Q: The target is methionyl-tRNA formyltransferase from Tissierellia, possibly just one domain of it: MINIVFMGTPEFSVASLEKLAKNENIKVSLVITQEDKKRGRNKVIPTPVKAKALELGIESYEPIKVNSKESLDKIDSINPDFIVVIAYGQIIGSHLLEKYENRIINIHSSLLPKYRGAAPMQEALLNDDKITGVCSMLIEKSMDTGDVLDCVTMPINDRTTIEDIHDNLSVLASDLILNTILNYDQVFANRTKQDDSKASYSKKITKEMGHLDMTLDARTIDLKVRAFKNWPSTFIYIDENPVKIHKISIIDKYNNIEPGKIFKVDDTGIYVNANDKCIVIEEIQFPNKKKMTVSDYIKGNTIEAGTLLK

The starting design is a 70-residue minibinder: DDDDDNDREYDRAYDRLEKIEFIVQRILYIILKKNGVSPQEAFKILEEVHEIFEILRDLLHDFFRRRRRR

Co-folded model of the target and the binder:
Amino acid sequence: MINIVFMGTPEFSVASLEKLAKNENIKVSLVITQEDKKRGRNKVIPTPVKAKALELGIESYEPIKVNSKESLDKIDSINPDFIVVIAYGQIIGSHLLEKYENRIINIHSSLLPKYRGAAPMQEALLNDDKITGVCSMLIEKSMDTGDVLDCVTMPINDRTTIEDIHDNLSVLASDLILNTILNYDQVFANRTKQDDSKASYSKKITKEMGHLDMTLDARTIDLKVRAFKNWPSTFIYIDENPVKIHKISIIDKYNNIEPGKIFKVDDTGIYVNANDKCIVIEEIQFPNKKKMTVSDYIKGNTIEAGTLLK
Amino acid sequence: DDDDDNDREYDRAYDRLEKIEFIVQRILYIILKKNGVSPQEAFKILEEVHEIFEILRDLLHDFFRRRRRR
Repeated sequence: MINIVFMGTPEFSVASLEKLAKNENIKVSLVITQEDKKRGRNKVIPTPVKAKALELGIESYEPIKVNSKESLDKIDSINPDFIVVIAYGQIIGSHLLEKYENRIINIHSSLLPKYRGAAPMQEALLNDDKITGVCSMLIEKSMDTGDVLDCVTMPINDRTTIEDIHDNLSVLASDLILNTILNYDQVFANRTKQDDSKASYSKKITKEMGHLDMTLDARTIDLKVRAFKNWPSTFIYIDENPVKIHKISIIDKYNNIEPGKIFKVDDTGIYVNANDKCIVIEEIQFPNKKKMTVSDYIKGNTIEAGTLLK
Repeated sequence: DDDDDNDREYDRAYDRLEKIEFIVQRILYIILKKNGVSPQEAFKILEEVHEIFEILRDLLHDFFRRRRRR
């Protein structure tokens, strides 16, 4: 019976918790997650991981600081064989790193050493990668630099969005972490030290990154629409309204109208040139309105050809 | 209408091709790792295999585009 402490917070981590908890050879003795979110005066929403732990009948614990003496004593009283960390959100300090050396396993949503840091899934899409994946790795003092235990890949095609990557990688991660734990001796023996000279980093995503620039190449704009679909969404100004752009397609350029100037609007969408090709905007969302197709929007509203998208 | 049915059929075929690519990548990665190929070299090989699937996606697109409005 393999005894683990599971640390995770968002929806991404839920399938992995469930997969580990339902295996007959694994006992999840404690789930550590971030504090509940408050919604309004009297509403508290548990983290997705806490909600799953409650469903599974597993004790949850939500320390303000995971490295506090109280938290460390609780973990040490369990004395787990492994600590599994998947998108938890707090730094693991020296006590845990030293006491559980080679037994703290993290899941990172990139093909390491690429895209260490905060937004690996988005970065893979933004860089027009053809594959991405998820790796199990040992936690070290430096972020995302520990030895890689195993990886699972997925393809990225022209339709792939951040939602597709998130959903597929969360499922793949659940299989990966289970296999890593159950076959640890073999996986550890075959581990790979990361080559720091090939490392790259993902930066924290900001709202301004979603502001589309129509002077970019159409493919760059498309990659941004797909990468930022969840947050911050991509947007552009139409008559001073920040309009979210949810779906586009690309066709060959067939006129010399300046980038960003709307030249046609029909049931297919809003036609506008990027630097190199024509973009057809297909799904939009005006402030305080629902997401809708351009086809539906223009049944009751007008978008004027000649308008410059900013 | 017939164009709507064609588009749905294309989407289903596209999804099946994506599932096949996932399976091929999984199997190939396991084989490469078992034969001592480094992760970085394995990823390069998977990218080359991805190009095969890009060709297949182009063929699929062309097939269903030719059927539109026949």

How does it sit on the target?

A: The structures here are predicted, and every verdict on binding is computed from them, not measured. The binder lays two helices against a target strand and its neighbouring loops. On helix 1, binder D11, Y14 and E18 meet the target loop carrying N157 and R159. Binder E21, F22 and Q25 gather around target P155, while binder Y29 rests on target C151 and binder K33 forms a salt bridge with target D150.

On helix 2, binder Q40 hydrogen-bonds to the backbone of target L112, and binder F43 covers target L111, C151 and T153. Binder L46, E47 and H50 lie against target T153, I131 and K130, respectively.

Q: Each round edits the incumbent, the best binder so far. Could E18D boost its affinity?

A: No, it is predicted to reduce binding. Aspartate keeps the charge and the hydrogen bond to target N157, and binder H50 gains a contact with that same residue. The shorter side chain may reach less comfortably, but the contacts do not explain the drop.

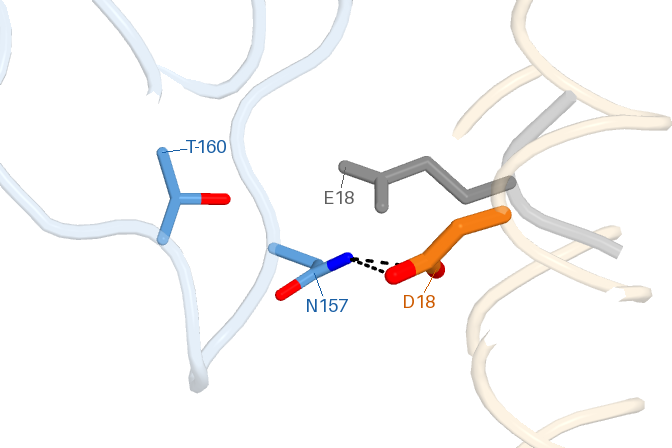
Binder edit E18D, with the old side chain in gray, the new one in orange, and target N157 and T160 in blue. Throughout, dashed lines are the polar contacts of just the one model drawn; the text counts only contacts that most of the models share.

Q: Does Q25F weaken or strengthen the binder's grip?

A: Neither, the modelled grip is essentially unchanged, so the incumbent stays. Glutamine hydrogen-bonds to target T153 and touches P155. Phenylalanine gives up the bond but spreads across target I131, M154 and P155, while binder Q40 loses its backbone bond. The added nonpolar contact may roughly repay the polar losses.

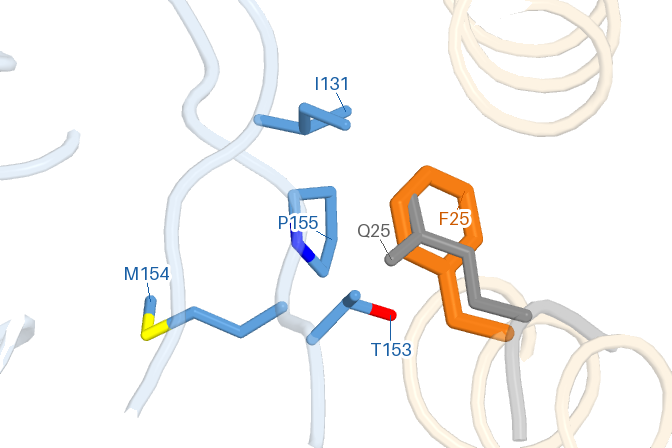
Binder edit Q25F with target I131, T153, M154 and P155.

Q: Tighter or looser binding after R57K?

A: Neither, really, in the prediction, and the edit is not kept. Arginine on helix 2 leans against target N157, whereas lysine finds no lasting partner. The pose shifts: binder F22 reaches target V152, and binder R26 engages target D150 and C151. Meanwhile, binder D11 and Y14 let go of target R159 and N157, respectively. These changes seem to cancel.

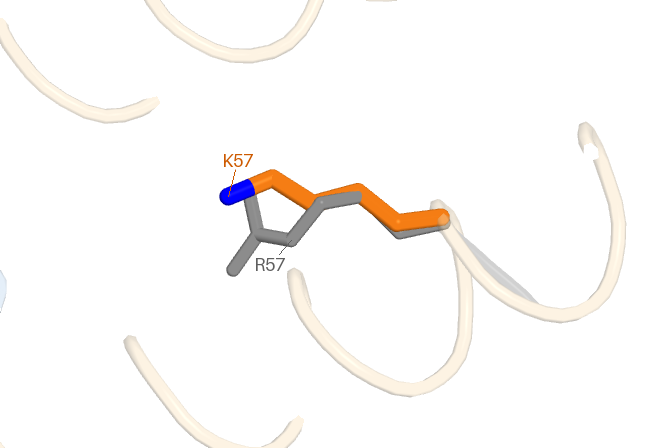
Binder edit R57K, with the old binder superimposed on the new pose.

Q: If the E21R variant were made, would it lose grip?

A: Yes, its grip is expected to loosen. Either side chain lies against target P155, but the surroundings change. Binder Y14 loses its hydrogen bond to target N157, and binder Q25 leaves target T153 and P155, although binder E18 gains contact with target N157. Reversing the charge may unsettle this stretch of helix 1.

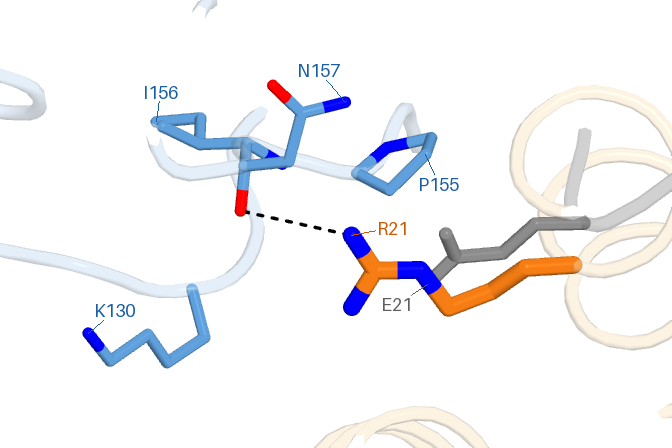
Binder edit E21R beside target K130, P155, I156 and N157.

Q: Should F43E and F63Y go forward together into affinity maturation?

A: No, the pair is predicted to undermine binding severely. Glutamate at binder position 43 keeps target L111 and forms a salt bridge with K114, but abandons C151 and T153. Binder Q40 also loses its backbone bond. Binder position 63 has no stable contact before or after. A charge on a largely nonpolar patch is the likelier culprit, though the edits are not separated.

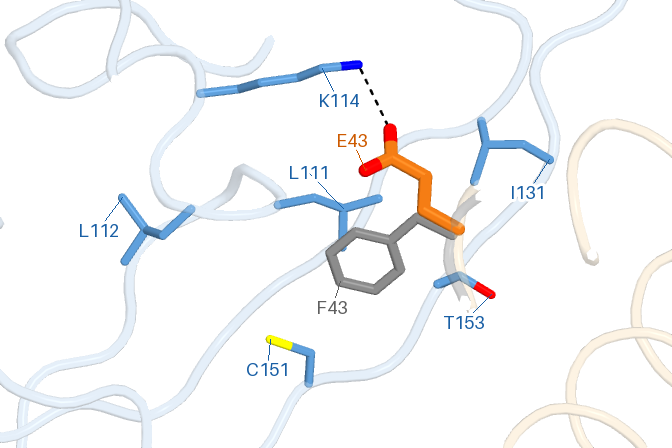
Binder edit F43E with target L111, L112, K114, I131, C151 and T153.

Q: Would E18Q with E47D disrupt binding?

A: Yes, computed binding is weaker. Binder Q18 still hydrogen-bonds to target N157. On helix 2, E47 rests against target I131, but the shorter D47 only grazes target K130 and I131, and binder Q40 again loses its bond. Lost reach at position 47 or lost charge at 18 could be responsible.

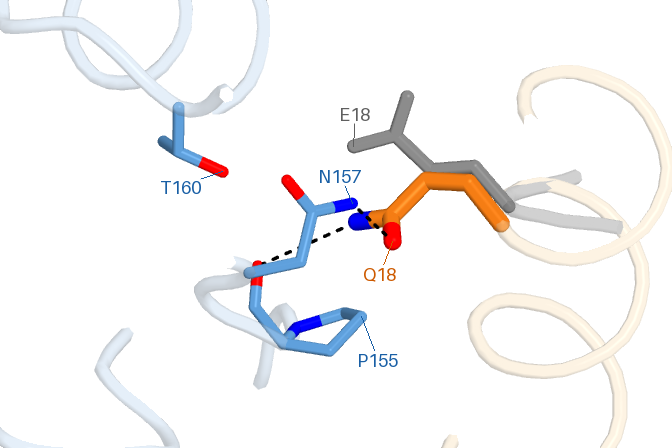
Binder edit E18Q near target P155, N157 and T160.

Q: Could Y10H plus Q40R boost affinity?

A: No, they are expected to reduce it. Binder position 10 merely brushes target R159 with either ring. Arginine at binder position 40 gives up the backbone bond to target L112 and brings its positive charge near target K198. Repulsion is plausible, though Y10H may contribute too. The starting design remains the incumbent.

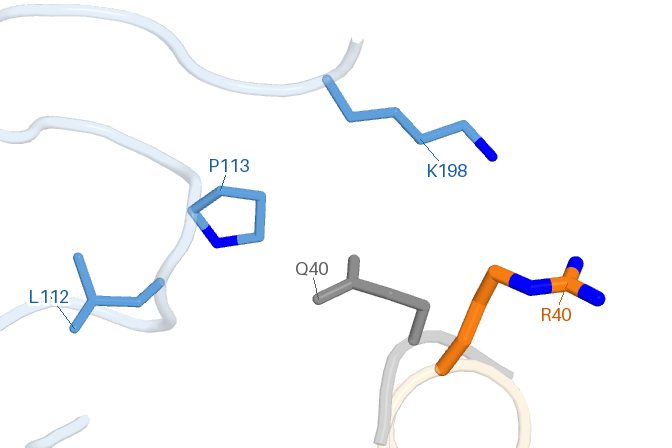
Binder edit Q40R with target L112, P113 and K198.

Q: Does Y14W weaken or strengthen the grip?

A: It strengthens the predicted grip, and this variant becomes the incumbent. Tryptophan loses tyrosine's hydrogen bond to target N157 but still lies against N157 and R159. Elsewhere, binder L46 picks up target I131. The broader ring probably covers the loop better, since aromatic faces suit the flat ends of asparagine and arginine.

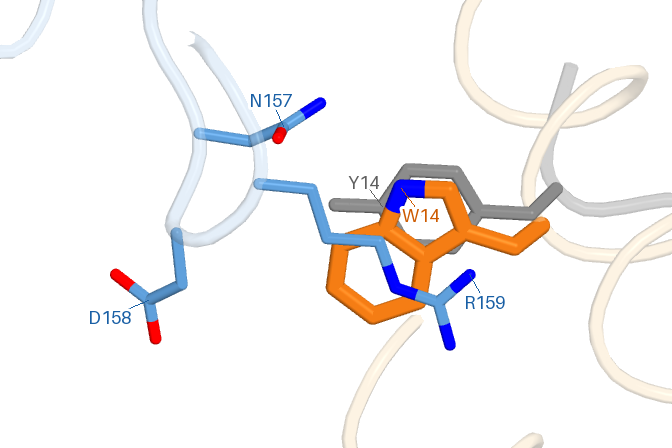
Binder edit Y14W beside target N157, D158 and R159.

Q: With W14 in place, tighter or looser after K33R and F43R?

A: Looser, as modelled, so both are dropped. Binder R33 loses lysine's salt bridge to target D150 and finds no replacement. Binder R43 hydrogen-bonds to the backbone of target L111 and L112 and still touches L111 and I131, but leaves C151 and T153. Binder Y29 gains target T153. The gains apparently fall short of the losses, and neither edit can be blamed alone.

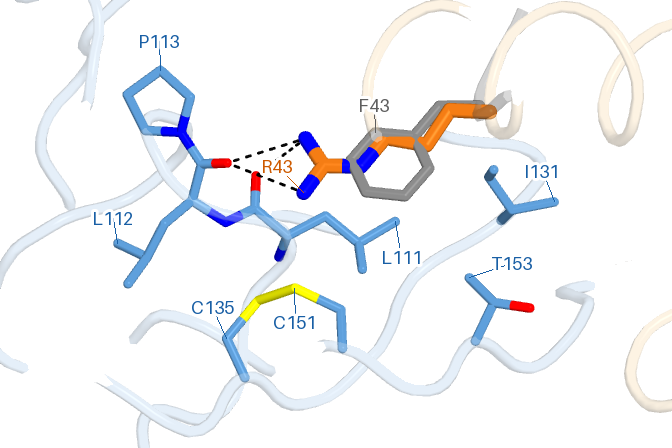
Binder edit F43R with target L111, L112, I131, C151 and T153.

Q: If the Y29K variant were made, would it lose grip?

A: Yes, the predicted grip loosens greatly. Tyrosine on helix 1 sits against target C151, but with lysine the binder cannot be placed reliably, so there are no new contacts to interpret. A positive charge may be unwelcome beside this strand, but that is conjecture.

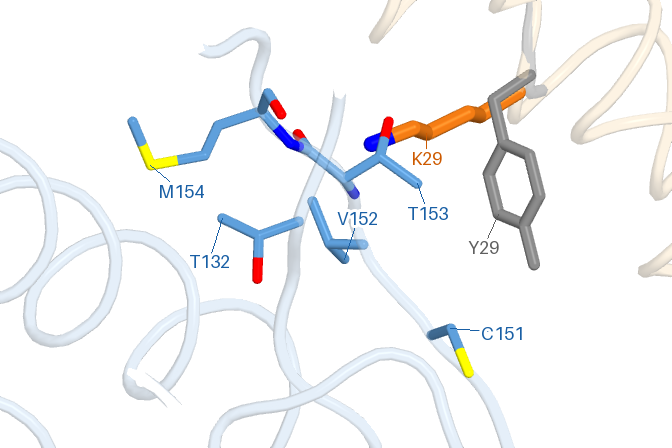
Binder edit Y29K, overlaid on the earlier pose, with target T132, C151, V152, T153 and M154.

Q: Should R26L go into affinity maturation?

A: No, it sharply undermines computed binding. Arginine on helix 1 only skims target V152 and L172, and leucine skims just V152. Elsewhere, binder E18 and Q25 lose their hydrogen bonds to target N157 and T153, while binder H50 gains contact with target N157. The arginine may help seat the helix, since its own faint contacts hardly explain so large a loss.

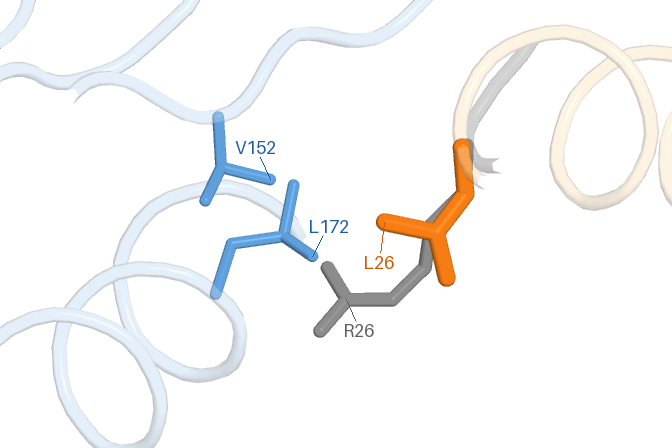
Binder edit R26L near target V152 and L172.

Q: Would D58K disrupt binding?

A: No, predicted binding looks undisturbed. Neither side chain at this helix 2 position holds a contact with the target, which probably explains why the charge can flip. The incumbent still carries only Y14W.

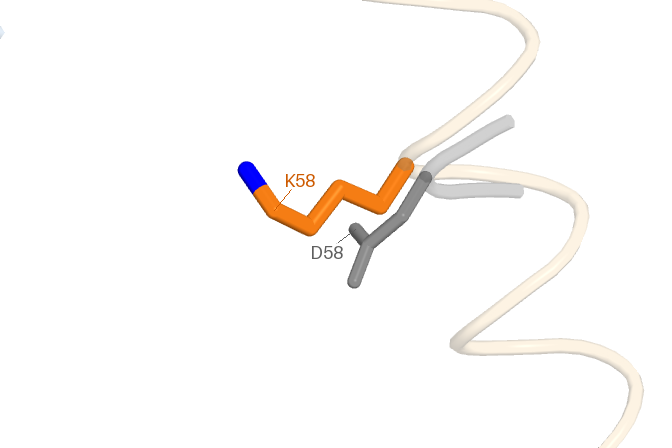
Binder edit D58K, with no target residue near enough to draw.

Q: Could Q25F together with Y29E boost affinity?

A: Yes, the pair is predicted to boost binding, and both join the incumbent. Binder F25 trades glutamine's hydrogen bonds to target T153 and M154 for a ring spanning I131, T153, M154 and P155. Binder position 29 moves from target C151 to V152 and T153, with the glutamate hydrogen-bonding to both the backbone and side chain of T153.

Binder R26 now bonds to the backbone of target T153 and rests on L172, and binder K33 adds a bond to the backbone of target C151. Binder F43 and L46 both release target I131. Q25F alone is neutral in the starting design, so perhaps the glutamate takes over the polar role while the ring supplies packing. Without a variant isolating Y29E, the credit belongs to the pair.

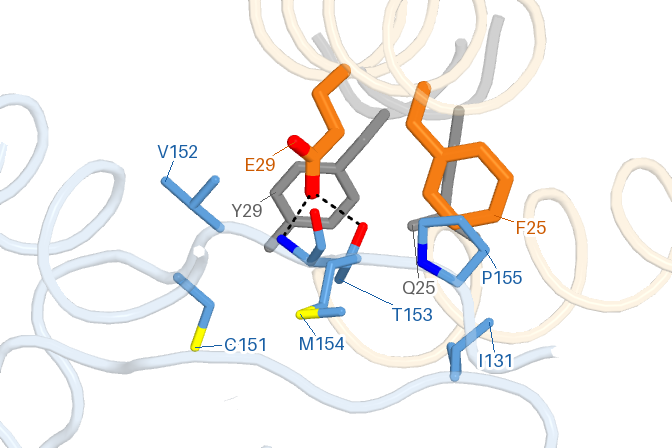
Binder edits Q25F and Y29E with target I131, C151, V152, T153, M154 and P155.

Q: Does F43Q weaken or strengthen the grip?

A: Neither, the computed grip is about the same, and F43 stays. Glutamine retains target L111 but gives up C151 and T153, so those ring contacts appear dispensable in this incumbent. The earlier setbacks involving this position may reflect charge, the accompanying edits or the different background.

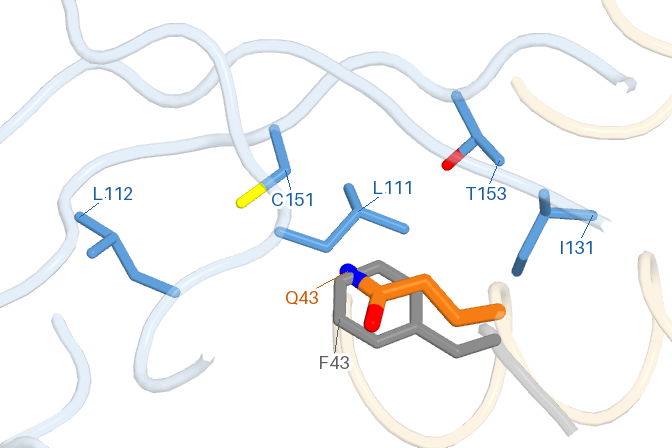
Binder edit F43Q with target L111, L112, I131, C151 and T153.

Q: Which design comes out best overall?

A: The one carrying Y14W, Q25F and Y29E. It is predicted to bind far better than the start, with a confidently modelled interface: DDDDDNDREYDRAWDRLEKIEFIVFRILEIILKKNGVSPQEAFKILEEVHEIFEILRDLLHDFFRRRRRR

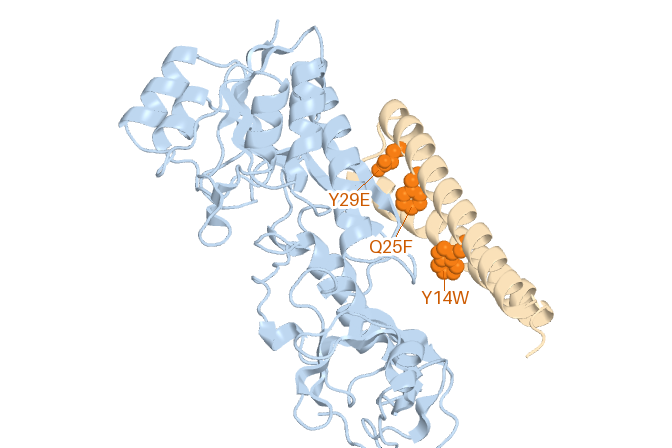
The final complex, with the target in pale blue, the binder in pale orange and the changed side chains as orange spheres.

Q: What does this target want from a binder?

A: The predictions favor a helix that follows the target from D150 to R159, mixing aromatic packing with hydrogen bonds. That means a broad ring at binder position 14 against target N157 and R159, with glutamates retained at binder 18 and 21. Binder F22 and F25 cover target M154 and P155, with F25 accompanied by binder E29 to bond with target T153. Binder R26 and K33 hold the strand's backbone, and the lysine also pairs with target D150. On helix 2, an uncharged phenylalanine or glutamine at position 43 suits target L111.

The predictions argue most strongly against lysine at binder position 29 and leucine at 26, and also against aspartate at 18 and arginine at 21. Charge at 43, arginine at 33 or 40, and a shorter acid at 47 look risky too, though that evidence comes only from paired edits.